# Designing a nanobody against a clostridial nucleotidyltransferase domain

The target is a nucleotidyltransferase domain-containing protein from Clostridia.

Target sequence: MKSNVEYELDFDLREEIREIKNLISKHIINSEVYLFGSVSKGQYSKNSDIDILVLIDDEKSLRELRNLRHFLEDEIECLRLNREVDIKLYTKNRFLDISSHPSFEQAILKDLVDIRSW

Starting nanobody, numbered sequentially along the chain: EVQLVESGGGLVQPGGSLRLSCAASGFLFGFLDVIHWVRRAPGKGEELVARLNLANGATYYADSVKGRFTISADISKNTAYLQMNSLRVEDTAVYYCARGNLWDSGEYDRGGLEHWGQGTLVTVSS

This is the structural model for those sequences.
Amino acid sequence: MKSNVEYELDFDLREEIREIKNLISKHIINSEVYLFGSVSKGQYSKNSDIDILVLIDDEKSLRELRNLRHFLEDEIECLRLNREVDIKLYTKNRFLDISSHPSFEQAILKDLVDIRSW
Amino acid sequence: EVQLVESGGGLVQPGGSLRLSCAASGFLFGFLDVIHWVRRAPGKGEELVARLNLANGATYYADSVKGRFTISADISKNTAYLQMNSLRVEDTAVYYCARGNLWDSGEYDRGGLEHWGQGTLVTVSS
């Protein structure tokens, strides 16, 4: 079940996720931003990572994607959040290709929570 | 408070047209969503009427509605549509919009659909 995750999370955690989403959306126009992993399933402890999937329109090389991911990670570090944040960053076409076959990416599809409206 | 809300149903004569809308609130339709229209006639099970894959635009239509119904979406309005032309008495049903799993595209599986609306009634009668 996916629809009520925003309001089922602890207030502080929800606000941290909103801050992460706002930061990503500020730097990458038209990105789709999803929460996944234990937090998205409500199966988290105080030490659980915040797992974020970012899908972008732009064609980028793997090197460019890595550099952009590192940039976002550095910016998120400045937020001084209570939890570690794990960013998975793909172009939309690459994510679609990978997730069309048995893979980590396919496995997380049913856990994704679109957080753009949080 | 994630919702899909169907509208546009009503009473129409055979041969008429209706346009159903499915407005999403509490979430945004995205690249990974597959939109479904499903109908349930009185005393019958559910029938997948149409499906739209937002990633690539691929559509599916039940044989019973091909050539008469068209599924579409306007992402800027966060709304999906079902245009129903040349309506027949057997199209009478409650029509539901549902958001589904990308990998469920080959077969209808109610358990794989994440959200369902409340339905909108279409009655085709002279």

All structures and binding outcomes here are computational predictions, and none has been measured.

## CDR1 and CDR3 at the target's strands and helices

The first candidate is G30A+L102V. The binder's G30, in CDR1, grazes target E32 and R116, while its L102, in CDR3, just reaches target L96. The pair is predicted to bind worse than the start. No reliable pose emerges, so the cause is uncertain: alanine may crowd a spot suited to glycine, or valine may be too short to reach the helix.

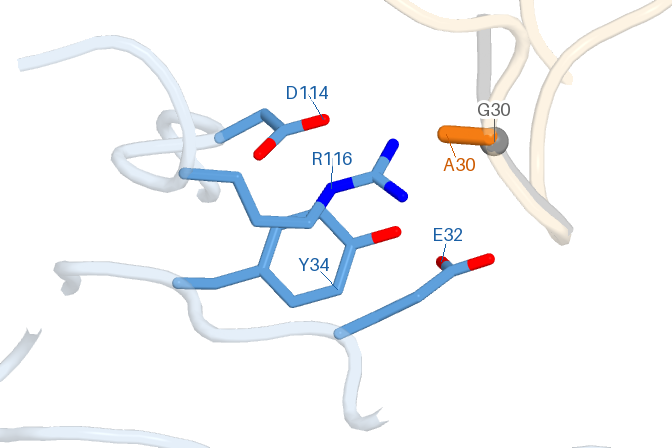
G30A beside target E32, Y34, D114 and R116, with the old side chain gray, the new one orange and target residues blue. The close-ups each come from a single predicted structure, whose polar contacts are dashed; only those that persist from model to model count as bonds in the text.

L28Y+F31W enlarges two CDR1 side chains. L28 lies against target R116 and makes a backbone hydrogen bond to it. F31 makes a backbone hydrogen bond to target E32 and rests on the target's helical K92 and L96. Predicted binding is far weaker, and the new contacts cannot be assigned with confidence. Either site may lack room for a larger group.

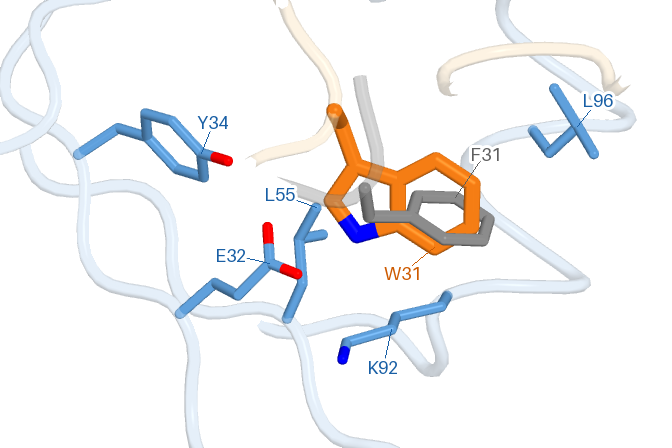
F31W among target E32, Y34, L55, K92 and L96.

F31Y+H115T adds a hydroxyl to the ring lying on target K92 and L96, and replaces a CDR3 histidine that touches target S3. This candidate comes out far behind in the prediction, without a dependable pose. Burying a hydroxyl with no partner could be costly, although the loss of the histidine may also matter.

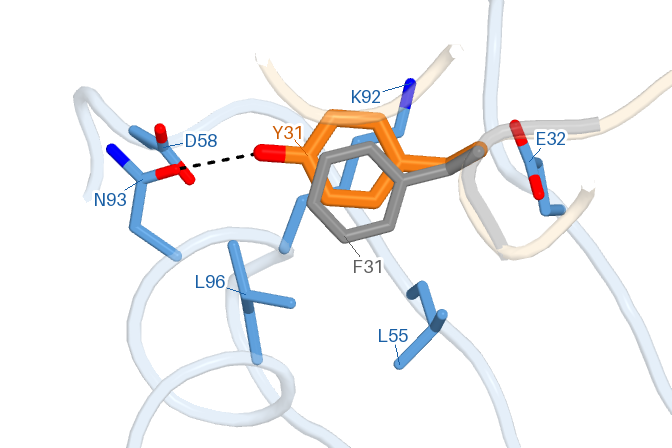
F31Y with target E32, K92, N93 and L96.

F31N+W103S trades two aromatic residues for small polar ones. F31 covers target K92 and L96, and W103, in CDR3, covers target S99, S100 and L109. Predicted affinity is much lower. The binder cannot be placed reliably, plausibly because both loops give up broad surfaces that fit against the target's helices.

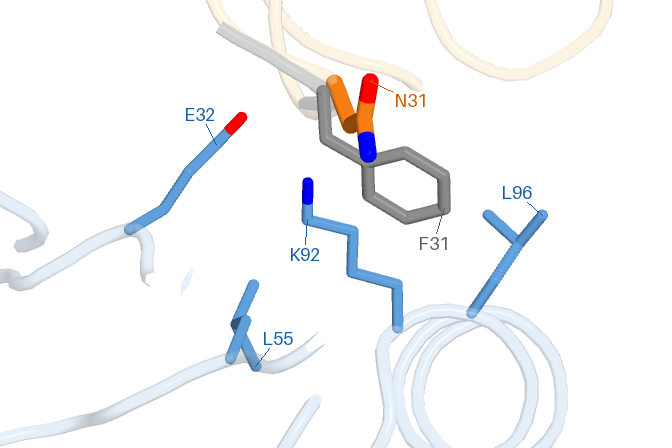
F31N laid onto the earlier pose, near target E32, L55, K92 and L96.

L28D+G30V+L32K+W103F alters the residues by target R116 and E32, the tryptophan on the helices, and L32, which nestles against target Y34, L55 and F95. Together the changes are predicted to weaken binding greatly, and no clear pose remains. A charged lysine is a likely misfit in that hydrophobic patch, but its effect cannot be separated from the others.

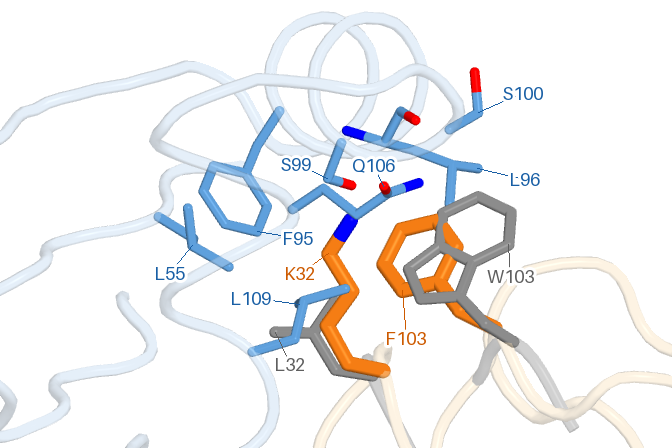
W103F and L32K laid onto the earlier pose, with target L55, F95, S99 and L109.

## The base of CDR3 and the edge of CDR1

F29Y+R99K makes two conservative changes. F29 hydrogen-bonds to target R116 through its backbone, and R99, at the base of CDR3, has no lasting target contact. The candidate is predicted to bind better and becomes the best design so far. Y29 keeps the backbone bond and K99 stays off the target, so the contacts do not explain the gain.

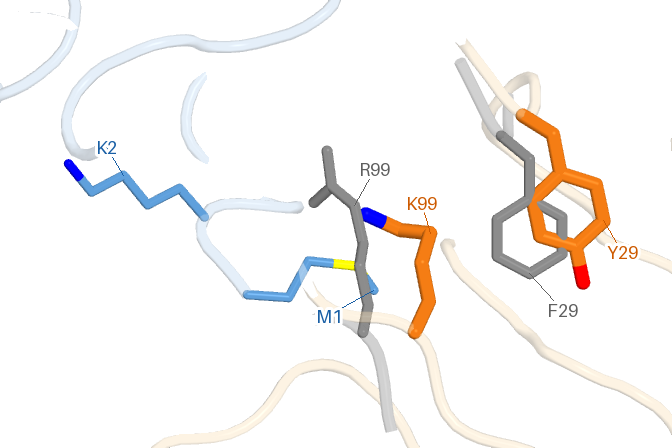
F29Y and R99K, shown with target M1 and K2.

On that background comes Y29W+G30S+L102G+L113F. Y29 holds the backbone bond to target R116, G30 skims target E32, Y34 and R116, and L102 brushes target L96. The binder's L113 makes no regular contact. Predicted binding is much weaker, with no trustworthy pose. Crowding in CDR1 or a more flexible CDR3 could be responsible.

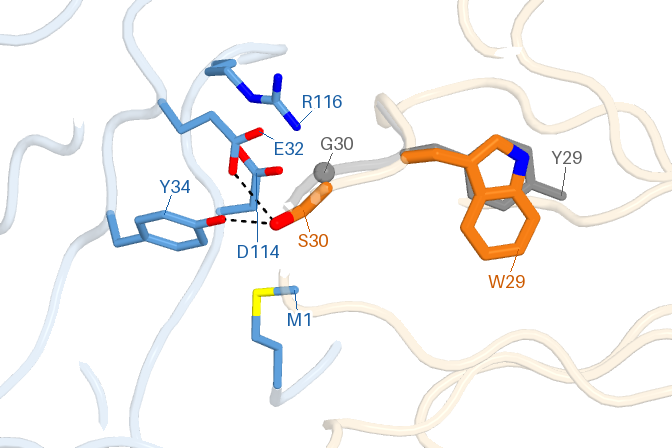
G30S and Y29W near target E32, Y34, D114 and R116.

N101V+E114D changes two CDR3 residues in light contact with the target, N101 with L109 and E114 with M1. It comes out ahead in the prediction, and both changes are carried forward. V101 still only grazes target L109, and binder D114 grazes target K2. Nearby, however, W103 gains packing against target L96 and S99 and a hydrogen bond to S99. One or both changes may therefore act indirectly, by helping the loop seat its tryptophan.

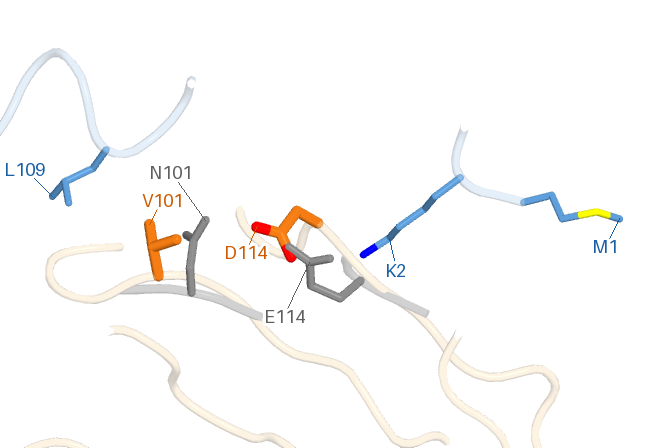
E114D and N101V with target M1, K2 and L109.

## CDR3 and the helical face

L102R+D114Y replaces the leucine now resting on target L96 and the binder aspartate at the fringe of target K2. Predicted affinity is far lower than for the best design so far. R102 only skims target L109, while Y114 hydrogen-bonds to the backbone of target K110. W103 loses its packing on target L96, and binder G26 and Y29 lose backbone bonds to target S117 and R116. The new bond apparently cannot repay losses in both loops.

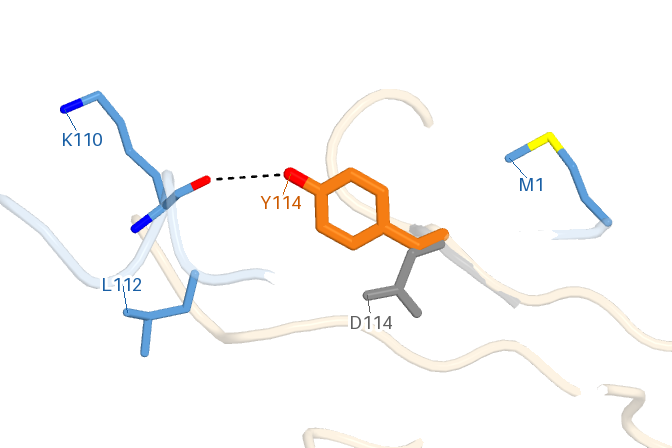
D114Y with target M1, K110 and L112, the old binder laid onto the new pose.

L28I+G30A+W103R+L113V changes L28 on target R116, G30 beside target E32, the noncontacting L113, and W103, which spans target L96, S99, S100 and L109. It is predicted to bind far worse. The pose shifts: R103 lies against target K110 and bonds to its backbone, A30 presses on target E32, and I28 keeps only the backbone bond to R116. Binder V101 meets target Y34, and binder K99 forms a salt bridge with target D114, but binder D33 brings a like charge close to that aspartate. The G26 and Y29 backbone bonds disappear, as does L102's packing. Leaving the helical patch probably costs more than the new contacts supply.

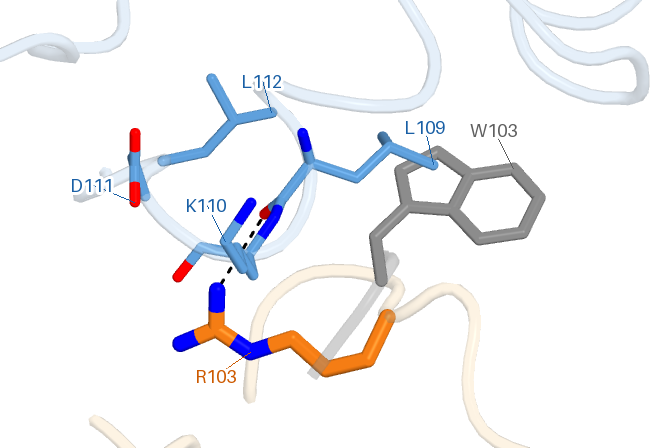
W103R with target L109, K110, D111 and L112, the old binder laid onto the new pose.

K99Y+W103Q replaces a lysine with no stable target contact and the tryptophan bridging target L96 and L109. The pair is predicted to weaken binding sharply, and the pose is uncertain. Glutamine can donate a hydrogen bond as tryptophan does, but it lacks the wide ring that this surface seems to favor. The tyrosine may contribute too.

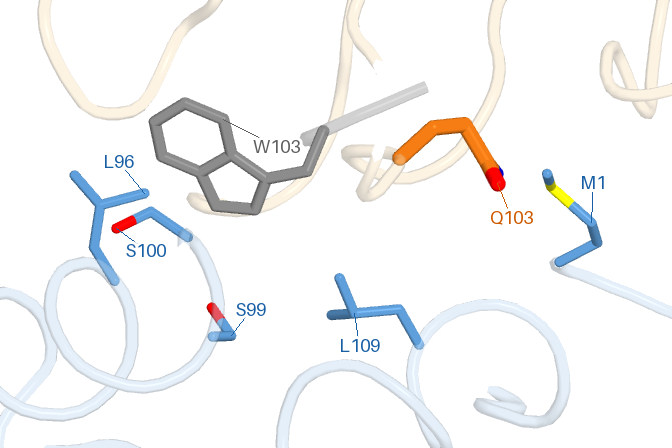
W103Q facing target L96, S99, S100 and L109.

L28Y+W103T again changes the leucine on target R116 and the tryptophan on the helices. Predicted binding is weaker. In a shifted pose, Y28 retains the backbone bond but not the packing, and T103 merely brushes target L109. Binder D104 settles against target Q106, while binder H115 leaves target K2. Lost side-chain packing at both changed positions is the likely cost.

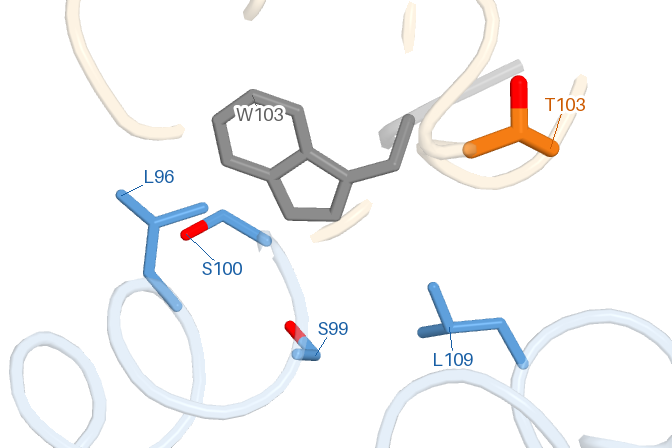
W103T beside target L96, S99, S100 and L109.

## The middle of CDR1

F27M+G30R+F31R+L32K puts three positive charges into CDR1. F27 lightly touches target S117, G30 sits by target E32, Y34 and R116, F31 lies on target K92 and L96, and L32 meets target Y34, L55 and F95. The candidate falls far behind in the prediction and has no convincing pose. Although target E32 is acidic, the hydrophobic patch and the target's basic K92 and R116 probably make poor surroundings for these charges.

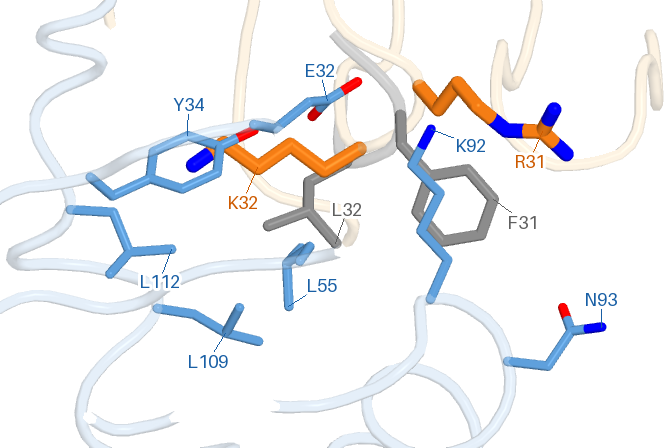
L32K and F31R laid onto the earlier pose, with target E32, Y34, L55 and K92.

Y29D+F31L removes two rings, one from the residue whose backbone bonds to target R116 and one from the contact with target K92 and L96. Predicted affinity is much lower, and the new contacts are unresolved. Leucine is still hydrophobic, so position 31 may need phenylalanine's particular shape, though the aspartate could equally disturb the loop.

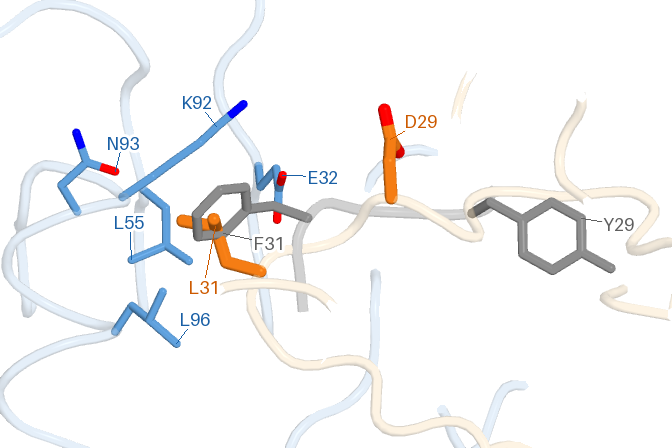
F31L and Y29D with target E32, L55, K92 and L96.

## Around target L96 and along the binder's loops

L102I is a single change to the CDR3 leucine that rests on target L96. It is predicted to strengthen binding and is kept. I102 lies against the same target leucine, while binder H115 loses its contact with target K2. Here the gain belongs to one change. Branching closer to the backbone may improve the fit or steady the loop, though the contacts alone do not show why.

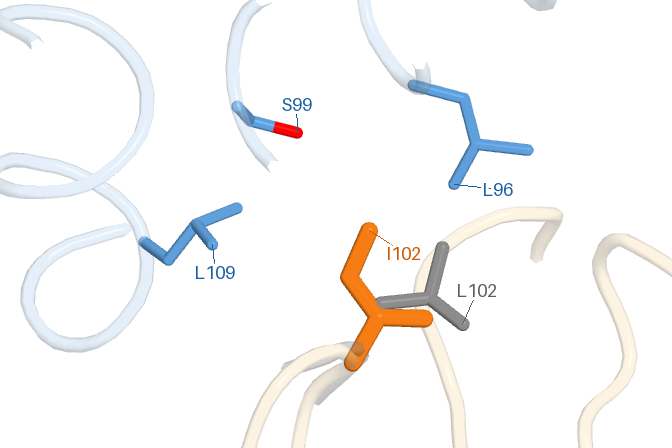
L102I next to target L96, S99 and L109.

N53Q+G106D+D109S+G112S changes one CDR2 residue and three in CDR3, none in sustained contact with the target. Predicted affinity is higher, making this the best design so far. The new residues also stay clear of the target, and binder L28 loses a backbone bond to target D114. The contacts offer no explanation, but replacing two glycines might restrain CDR3.

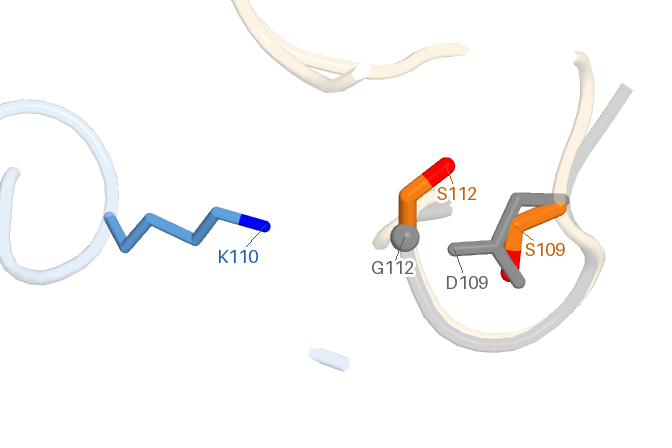
G112S and D109S, shown with target K110.

Y29F+F31R+L32F+D104I spans both main loops. Y29 now only grazes target R116, F31 covers target K92 and L96, L32 touches target L55 and F95, and D104 has no settled contact. This candidate is predicted to bind much worse, with no reliable placement. Arginine near target K92 and a bulkier ring in the leucine's site are both plausible causes.

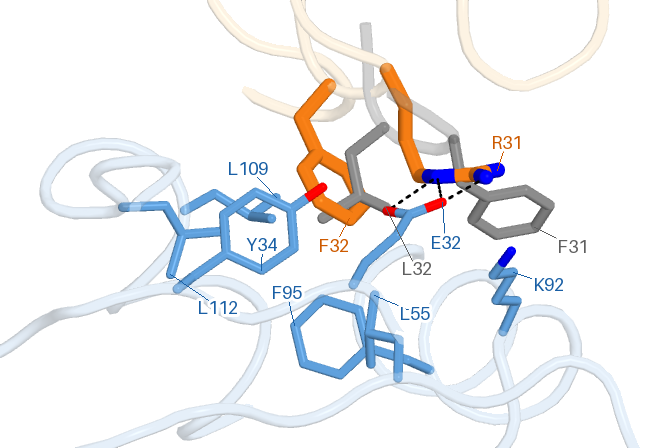
L32F and F31R among target E32, Y34, L55, K92 and F95.

## The interface as a whole

The best design overall carries F29Y+N53Q+R99K+N101V+L102I+G106D+D109S+G112S+E114D. It is predicted to bind far better than the start, and its interface is modelled with confidence.

Final sequence: EVQLVESGGGLVQPGGSLRLSCAASGFLYGFLDVIHWVRRAPGKGEELVARLQLANGATYYADSVKGRFTISADISKNTAYLQMNSLRVEDTAVYYCAKGVIWDSDEYSRGSLDHWGQGTLVTVSS

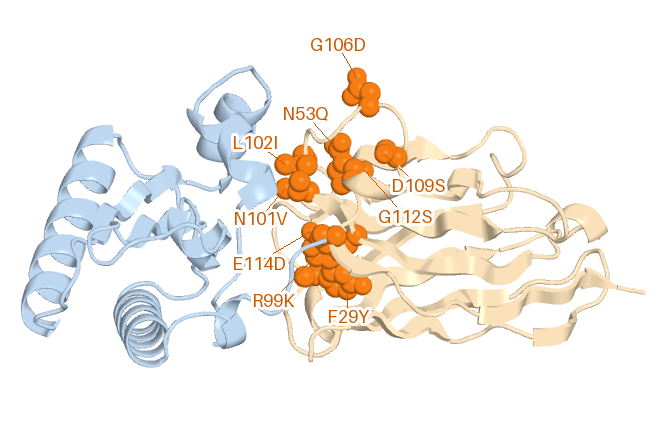
The final complex, with the target pale blue, the binder pale orange and side chains that differ from the start as orange spheres.

The predictions favor a largely hydrophobic interface supported by backbone hydrogen bonds. In CDR1, that means leucine at 28 against target R116, glycine at 30, phenylalanine at 31 on target K92 and L96, and leucine at 32 on target L55 and F95. The backbones of binder residues 28 and 31 bond to target R116 and E32.

In CDR3, they favor tryptophan at 103, which covers target L96, S99, S100 and L109 and hydrogen-bonds to S99 and the L96 backbone. Branched aliphatic residues suit the preceding positions, V101 on target L109 and I102 on target L96. Binder A55, in CDR2, also meets L96, and binder D114 rests against target M1.

The changes to avoid are new charges in CDR1, extra bulk at 28, 30 or 32, and replacement of F31 or W103, even by another aromatic. These were only tried in combinations, so their individual costs are uncertain. Predicted binding improves when the central contacts are preserved and mostly modest changes are made around them.